Designing a minibinder against a Chroococcidiopsis mobilization protein

The target was a mobilization protein from Chroococcidiopsis.

Target sequence: MKIEKQKKNNRVTVRFNDRDYTEVKKKAKKSNTTVAEYIERSALRRELPTPPTINQVLVYQNLGKARELTFTIRNTCKLYGDRTVPTTEIMSLLEAMENHIQAAGMEAYGLGKIRTNIETATKNKEEVA

Starting binder sequence: SNSPFEIFEEHKEGAKEIAKLLAKSPEIRKAMKKVRKEKGISEKDTDKDLFVLFEVAKYLLNN

Predicted structure:
């Protein structure tokens, strides 16, 4: 029988300068909590920016490449001024830009869902090999 | 620190400038109007310029 863990068994020491500690005490009092309880509740309710993962790195890389293509397209158009722009070249650059934005979107929104679906499909087929 | 949403917003604003520059070409301007009509996108909806440009590229590269 597994014992359910419900006690607070972990301790962490945090340090504040005097000004910040006065502010934390003030907030805890306003909320009718201890300083410790206030810190605990605030930490559990607050999310900090997540460190970049490999997927988030790929999001930034693809958006960066799309940004470079945006500058390239704009500068090419400006270079030609009133002359007819190189239409096929510009359209190909737009296609490359779209591919990078779509890749960034795949990494940002769909990877977790796609991975779950892939794992289900792989599980169904692995019994033969 | 840049978020993916801030970077994406830069692309949308860049697309508005590019759309203006490309509209100088009668061929591209005509394609933009065709795409907007087919997709039901108002000519005043410049927030869709990026999508319109992508569809124009597909159209012109296949013709």
């Amino acid at each position: 029988m597994k014992i359910e863990k419900q006690k607070k068994n972990n301790r962490v020491t945090v340090r504040f300068n005097d000004r910040d500690y006065t502010e934390v005490k003030k907030k805890a009092k306003k909320s009718n909590t201890t300083v410790a309880e206030y810190i605990e509740r605030s930490a559990l309710r607050r999310e900090l920016p997540t460190p970049p993962t490999i997927n988030q790195v790929l999001v930034y890389q693809n958006l960066g490449k799309a940004r470079e293509l945006t500058f390239t397209i704009r500068n090419t158009c400006k270079l030609y001024g009133d002359r007819t722009v190189p239409t096929t070249e510009i359209m190909s650059l737009l296609e490359a830009m779209e591919n990078h934005i779509q890749a960034a979107g795949m990494e940002a929104y769909g990877l977790g869902k796609i991975r779950t679906n892939i794992e289900t499909a792989t599980k169904n087929k692995e019994e033969v090999a | 620190s840049n978020s993916p949403f801030e970077i994406f917003e830069e692309h949308k604003e860049g697309a508005k400038e590019i759309a203006k520059l490309l509209a100088k070409s009668p061929e591209i301007r005509k394609a933009m109007k065709k795409v907007r009509k087919e997709k039901g996108i108002s000519e005043k909806d410049t927030d869709k310029d990026l999508f319109v440009l992508f569809e124009v590229a597909k159209y012109l590269l296949n013709n």

Every structure and binding outcome described here was computed rather than measured.

1. The first step changed binder Glu17 to Met and Leu22 to Thr, both in helix 1. Glu17 had formed salt bridges with target Arg74 and Lys78, while Leu22 had rested against target Cys77 and Ile90. The variant was predicted to bind worse, so the starting sequence remained the working design. No reliable bound structure emerged, but losing a complementary charge and shrinking a hydrophobic contact could each have contributed.

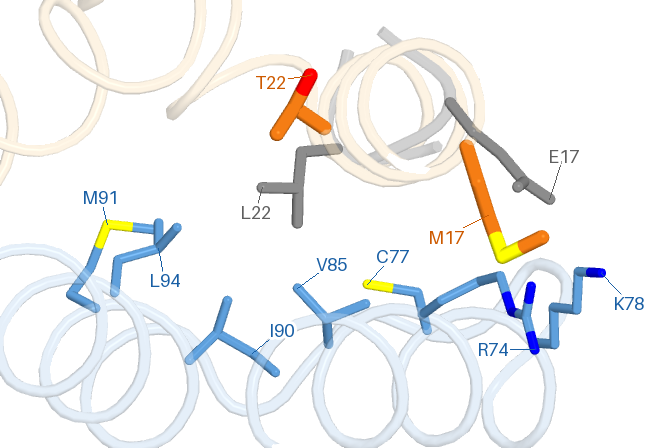
Glu17 to Met and Leu22 to Thr are overlaid near target Arg74, Cys77, Lys78 and Ile90, with old side chains gray, new ones orange and target residues blue. Each close-up shows one of several predicted models, with close polar atoms joined by dashes; only those that persist from model to model count as bonds in the text.

2. Binder Glu27 to Arg in helix 2 was paired with Leu61 to Ile in helix 3. Glu27 had only grazed target Thr87, whereas Leu61 had lain against target Met91 and Glu95. The modelled interaction got weaker, and the pair was dropped. The new contacts were uncertain. Isoleucine branches closer to the backbone and may have fitted less well, though the charge reversal could also have mattered.

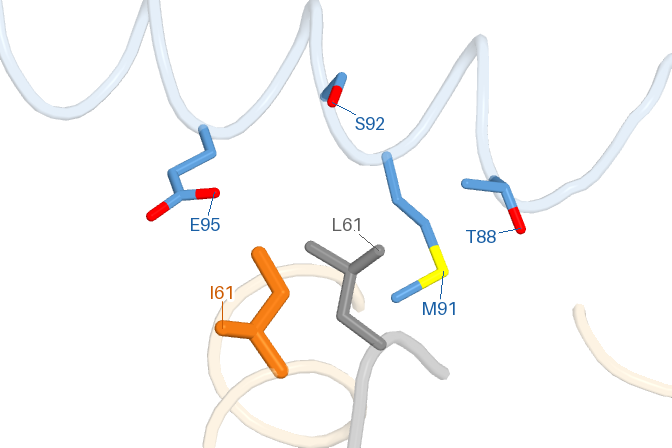
Leu61 to Ile is shown beside target Met91 and Glu95.

3. Next came binder Glu17 to Asp and Ala57 to Gln. Glu17 had paired with target Arg74 and Lys78, and Ala57, in helix 3, had sat against target Met91 and Leu94. The predicted effect was negative, and neither was kept. The binder could not be placed reliably. Aspartate preserves charge but shortens reach, and glutamine may have crowded a spot suited to a small side chain.

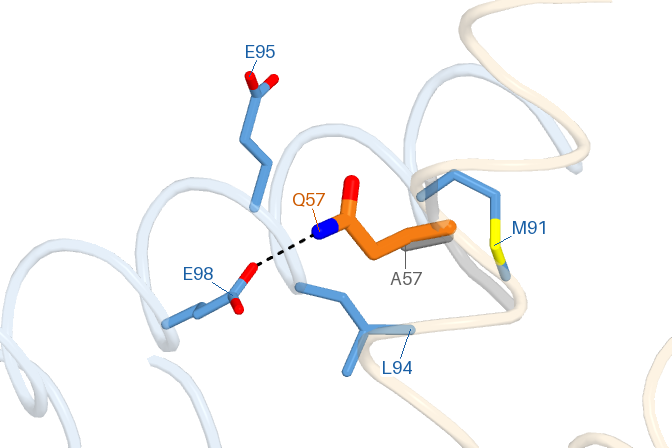
Ala57 to Gln is shown with target Met91 and Leu94.

4. This step combined binder His11 to Arg, Glu17 to Leu and Leu53 to Phe. His11, in helix 1, had hydrogen-bonded to the backbone of target Leu63 and Arg67 and also touched target Ala66, Met97 and Ile101. Glu17 had supplied its salt bridges, and Leu53, in helix 3, had met target Leu94. The combination was predicted to be harmful and was discarded. Its geometry was unresolved, but repulsion between the new arginine and target Arg67 was one possible cause.

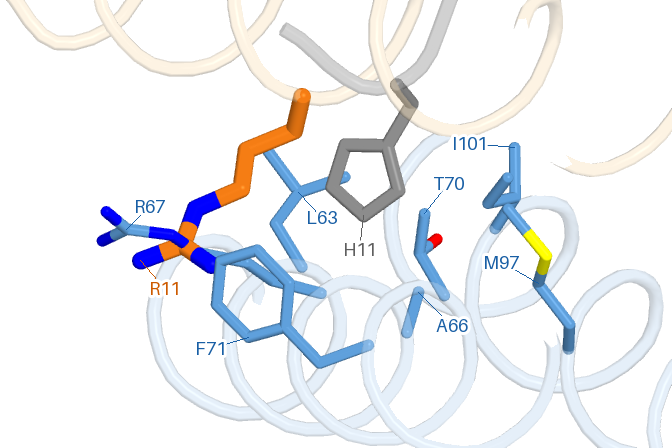
His11 to Arg is overlaid among target Leu63, Ala66, Arg67 and Met97.

5. The binder received Glu17 to Arg, Leu50 to Met and Leu53 to Val. Glu17 had faced target Arg74 and Lys78, Leu50 in helix 3 had skimmed target Met97 and Ile101, and Leu53 had contacted target Leu94. This variant was predicted to bind worse and was set aside. Without a dependable structure, a plausible reading was that arginine turned attraction into repulsion. Glu17 was never replaced alone, however, so its importance remained an inference.

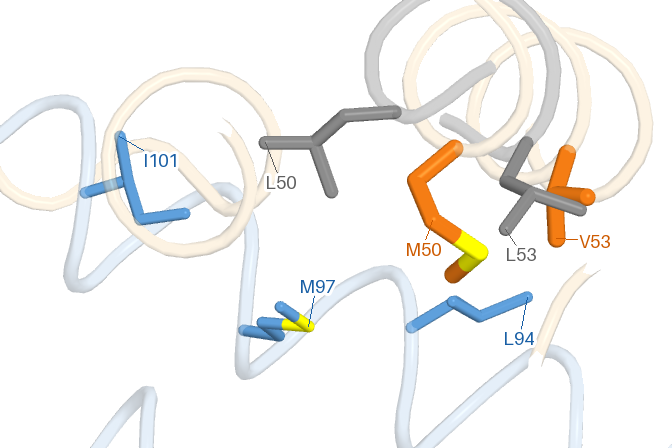
Leu50 to Met and Leu53 to Val are overlaid near target Leu94, Met97 and Ile101.

6. Binder Leu53 to Gly and Val56 to Tyr both fell in helix 3. Leu53 had leaned on target Leu94, while Val56 had scarcely reached target Met91. The modelled interaction weakened, leaving the working design unchanged. No trustworthy contacts could be read. Glycine removes the side chain and tends to destabilize helices, and the bulky tyrosine may have been hard to accommodate.

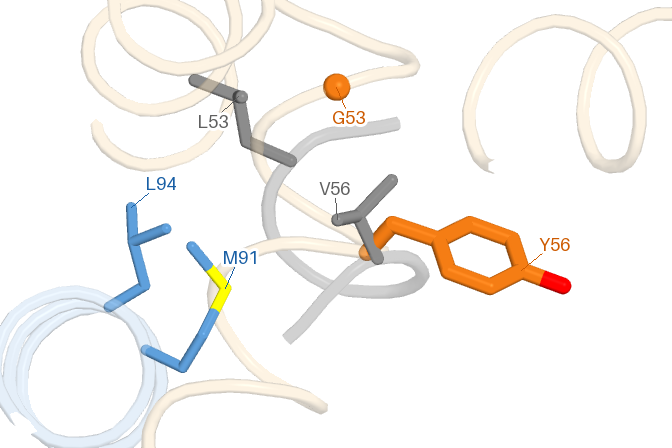
Leu53 to Gly and Val56 to Tyr are superimposed beside target Met91 and Leu94.

7. The next binder replacements were Ser3 to Ile, Phe5 to Met and Phe54 to Tyr. Ser3 and Phe5, near the amino terminus, had made no lasting target contact, but Phe54 in helix 3 had nestled among target Leu94, Met97, Glu98 and Ile101. The set was predicted to be harmful and was not retained. Although the binding arrangement was uncertain, tyrosine's hydroxyl may have been costly to bury in that largely nonpolar patch.

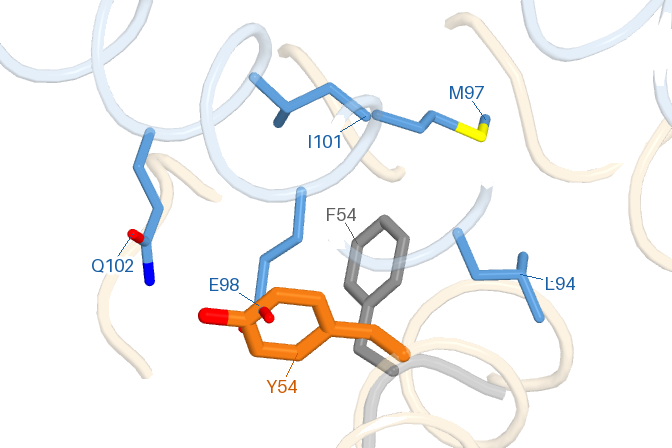
Phe54 to Tyr is overlaid among target Leu94, Met97, Glu98 and Ile101.

8. Binder Leu21 to Phe accompanied Ala57 to Ile. Leu21, in helix 1, had lain along target Arg74, Cys77 and Lys78, and Ala57 against target Met91 and Leu94. The predicted effect was negative, so both were dropped. The model gave no firm placement. Both replacements added nonpolar bulk, suggesting that at least one site had little spare room.

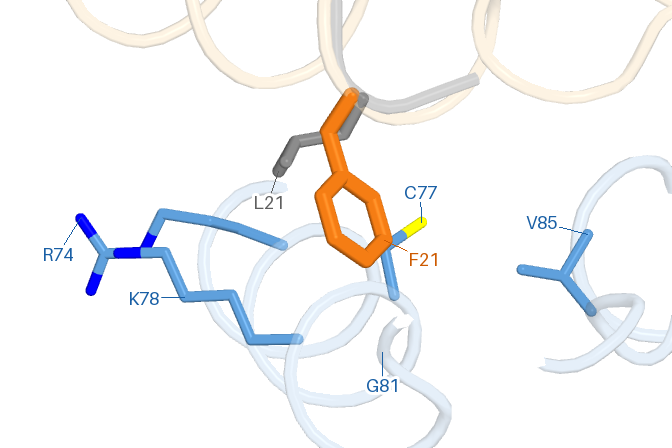
Leu21 to Phe is superimposed near target Arg74, Cys77 and Lys78.

9. This step changed binder Ile18 to Arg, Ala57 to Asp and Lys58 to Arg. Ile18, in helix 1, had contacted target Thr70, Ile73 and Arg74. In helix 3, Ala57 had touched target Met91 and Leu94, and Lys58 had formed a salt bridge with target Glu98. The variant was predicted to bind worse and was discarded. Its contacts were unclear, but placing charges at two nonpolar packing positions seemed a likelier cause than exchanging one positive residue for another.

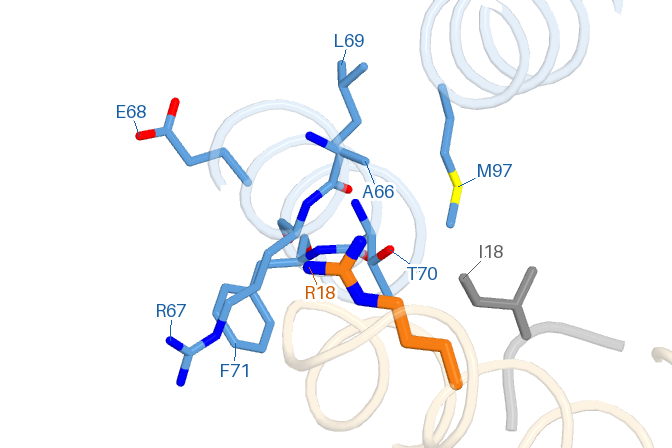
Ile18 to Arg is overlaid with target Ala66, Arg67 and Thr70 in view.

10. Binder Ile18 to Leu was tried with Phe54 to Gln. Ile18 had met target Thr70, Ile73 and Arg74, and Phe54 had covered the patch around target Met97. The modelled interaction got weaker, and the working design stood. No convincing complex was obtained. Losing the aromatic ring probably cost hydrophobic packing, although leucine's different shape could also have contributed.

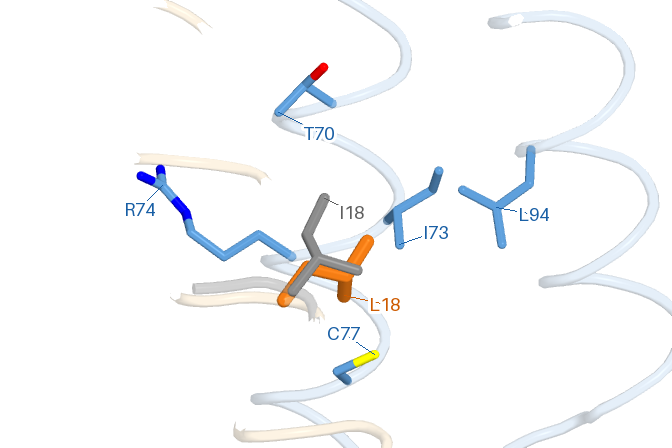
Ile18 to Leu is overlaid beside target Thr70, Ile73 and Arg74.

11. The binder next took Phe5 to Leu and Leu61 to Phe. Phe5 had lacked a consistent partner, while Leu61 had touched target Met91 and Glu95. The pair was predicted to be harmful and was left behind. The structure was too uncertain to show why, but together with step 2 the result hinted that position 61 preferred leucine's shape.

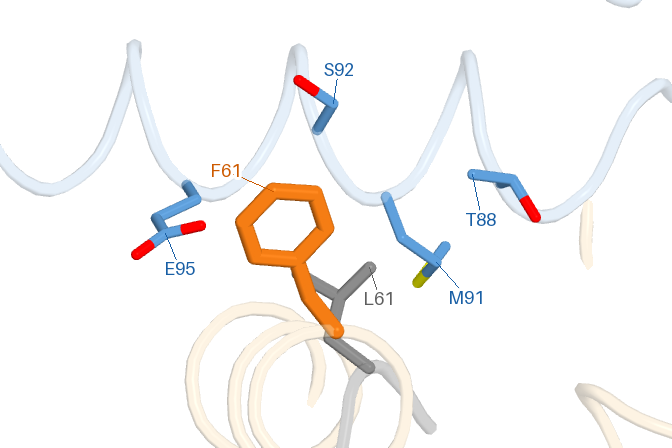
Leu61 to Phe is shown near target Thr88, Met91, Ser92 and Glu95.

12. Binder Ile28 to Asn was combined with Phe54 to Tyr. Ile28, in helix 2, had rested on target Thr87 and Met91, and Phe54 on the patch around target Met97. The predicted effect was negative, and neither was carried forward. The binder's position was again doubtful. Both replacements brought polar groups to hydrophobic contacts, and as in step 7, tyrosine's share could not be separated.

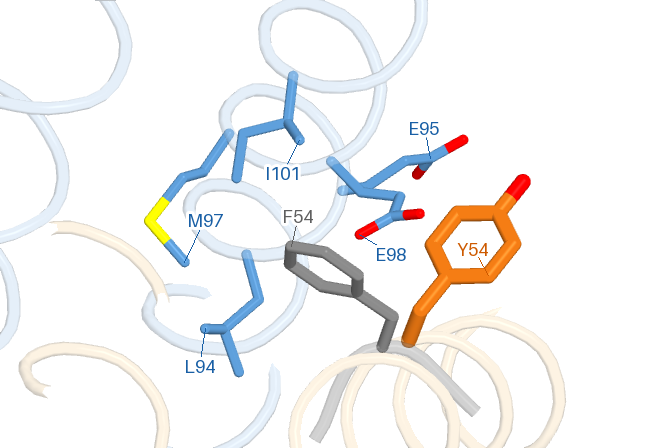
Phe54 to Tyr is shown with target Leu94, Met97, Glu98 and Ile101.

13. This step made binder His11 to Asp, Lys58 to Arg and Leu60 to Phe. His11 had hydrogen-bonded to the backbone of target Leu63 and Arg67, Lys58 had paired with target Glu98, and Leu60 in helix 3 had touched target Met91. The variant was predicted to bind far better and became the working design. Asp11 gave up histidine's broader contacts for a salt bridge with target Arg67, Arg58 preserved the bridge to target Glu98, and Phe60 reached target Thr87 as well as Met91. Binder Pro4, Phe5 and Phe8 gained contacts with target Leu63, Ala108 and Ala66, respectively, while binder Ile7 lost target Leu63. Charge pairing and wider packing probably helped, but no single replacement could take the credit.

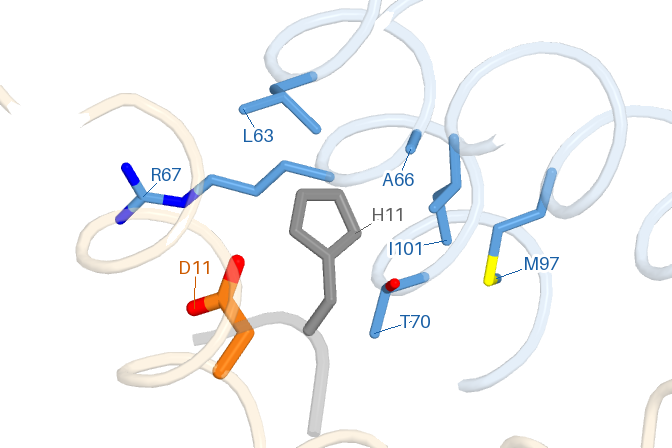
His11 to Asp is shown beside target Leu63, Ala66 and Arg67.

14. Binder Phe51 to Leu and Phe60 to Tyr followed, both in helix 3. Phe51 had made no persistent target contact, and Phe60 had lain against target Thr87 and Met91. The modelled interaction got stronger, and both entered the working design. Tyr60 kept the ring's contacts and added packing and a hydrogen bond with target Thr88, while Leu51 remained without a partner. Elsewhere, binder Leu50 gained target Met97 and binder Ile28 lost target Thr87. The new hydrogen bond was the likeliest explanation, though tyrosine was not tested alone.

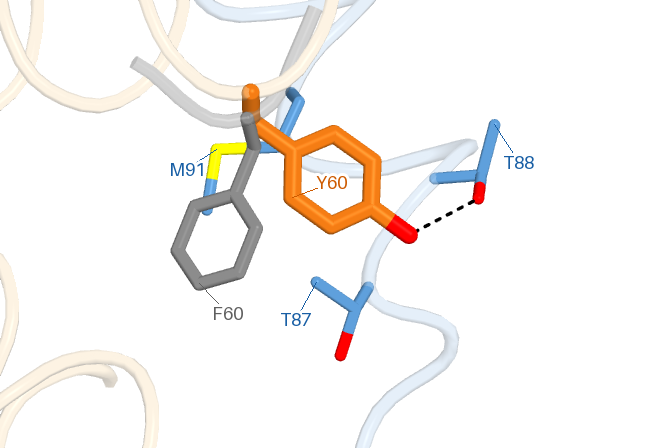
Phe60 to Tyr is shown with target Thr87, Thr88 and Met91.

15. The binder then received Asp11 to Ile and Ser25 to Glu. Asp11 had held the salt bridge to target Arg67, while Ser25, in the loop after helix 1, had no regular partner. The pair was predicted to be helpful and was carried forward. Ile11 settled against target Leu63, Ala66 and Arg67. Glu25 contacted target loop residues Thr84 and Val85 and hydrogen-bonded to the latter's backbone. Binder Ile7 gained packing with target Leu63 and Arg67, and binder Glu10 with that same arginine, while binder Phe8 lost target Leu63 and binder Leu50 lost target Met97. Nonpolar packing and the added loop contact apparently outweighed the lost salt bridge.

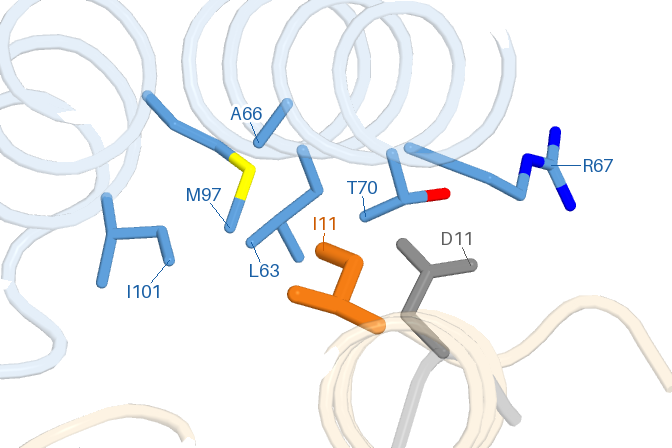
Asp11 to Ile is shown among target Leu63, Ala66 and Arg67.

16. This step combined binder Ser3 to Glu, Lys48 to Leu and Leu50 to Met. Ser3 had brushed target Tyr60, Lys48 in helix 3 had no stable contact, and Leu50 had lightly touched target Met97 and Ile101. The set was predicted to be harmless but offered no clear gain, so it was not adopted. Met50 engaged those two target residues more fully, while Glu3 and Leu48 added no contacts. The extra packing may have been too peripheral to matter, or was offset by the other replacements.

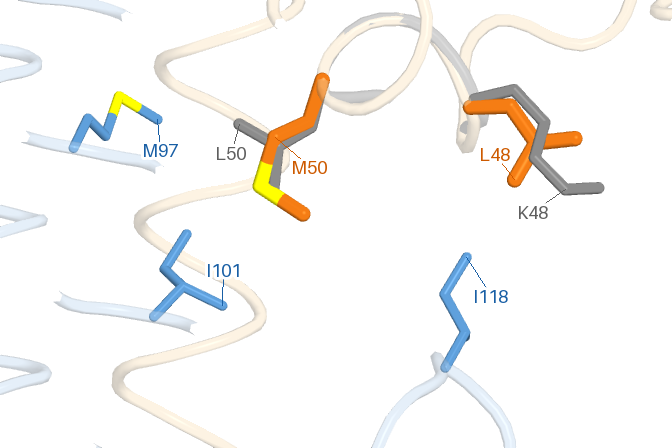
Leu50 to Met and Lys48 to Leu are overlaid with target Met97, Ile101 and Ile118.

17. Binder Glu10 to Asp was paired with Lys24 to Glu, both in helix 1. Glu10 had packed against target Arg67 and formed a salt bridge with it, whereas Lys24 had no sustained target contact. The variant was predicted to bind far worse and was discarded. No reliable complex emerged. Aspartate may have been too short to preserve the pairing, although the charge reversal at position 24 could also have disturbed the binder.

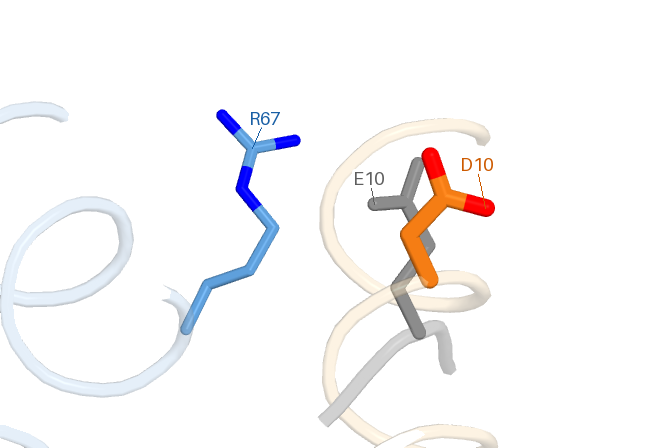
Glu10 to Asp is overlaid beside target Arg67.

The best design overall was the working design from step 15, predicted to bind far better than the start. It carried His11 to Ile, Ser25 to Glu, Phe51 to Leu, Lys58 to Arg and Leu60 to Tyr.

Final binder sequence: SNSPFEIFEEIKEGAKEIAKLLAKEPEIRKAMKKVRKEKGISEKDTDKDLLVLFEVARYYLNN

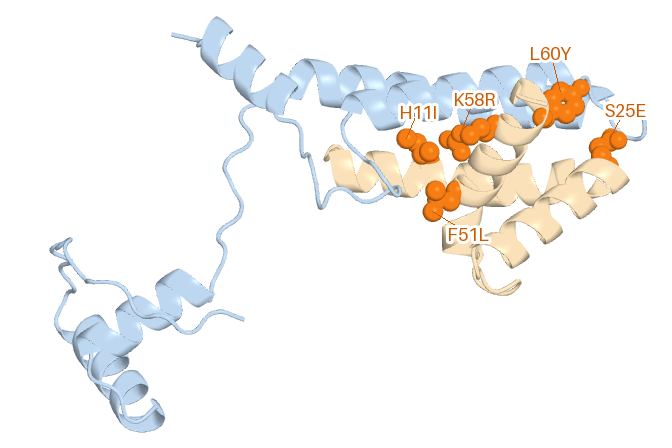
The final complex is shown with the target pale blue, the binder pale orange and side chains that differ from the start as orange spheres.

The predictions favored a closely fitted hydrophobic center. In binder helix 1, Ile18, Leu21 and Leu22 covered the surface around target Ile73, Arg74 and Cys77. In binder helix 3, Leu53, the aromatic Phe54, the small Ala57 and Leu61 covered target Met91, Leu94, Met97 and Ile101.

Around that center, they favored a nonpolar side chain at binder position 11 near target Leu63, a ring able to hydrogen-bond to target Thr88 at binder position 60, and binder Glu25 reaching the target loop. Charges were complementary: binder Glu10 paired with target Arg67, and a positive residue at binder position 58 with target Glu98. Binder Glu17 stayed against target Arg74, although the final model showed packing there without the original salt bridges.

The predictions argued against adding charge, polarity or bulk to the center, trimming its side chains, shortening the binder's Glu10 or Glu17, or facing the target's arginines with positive residues. Because every step combined replacements, each of these preferences remained an inference.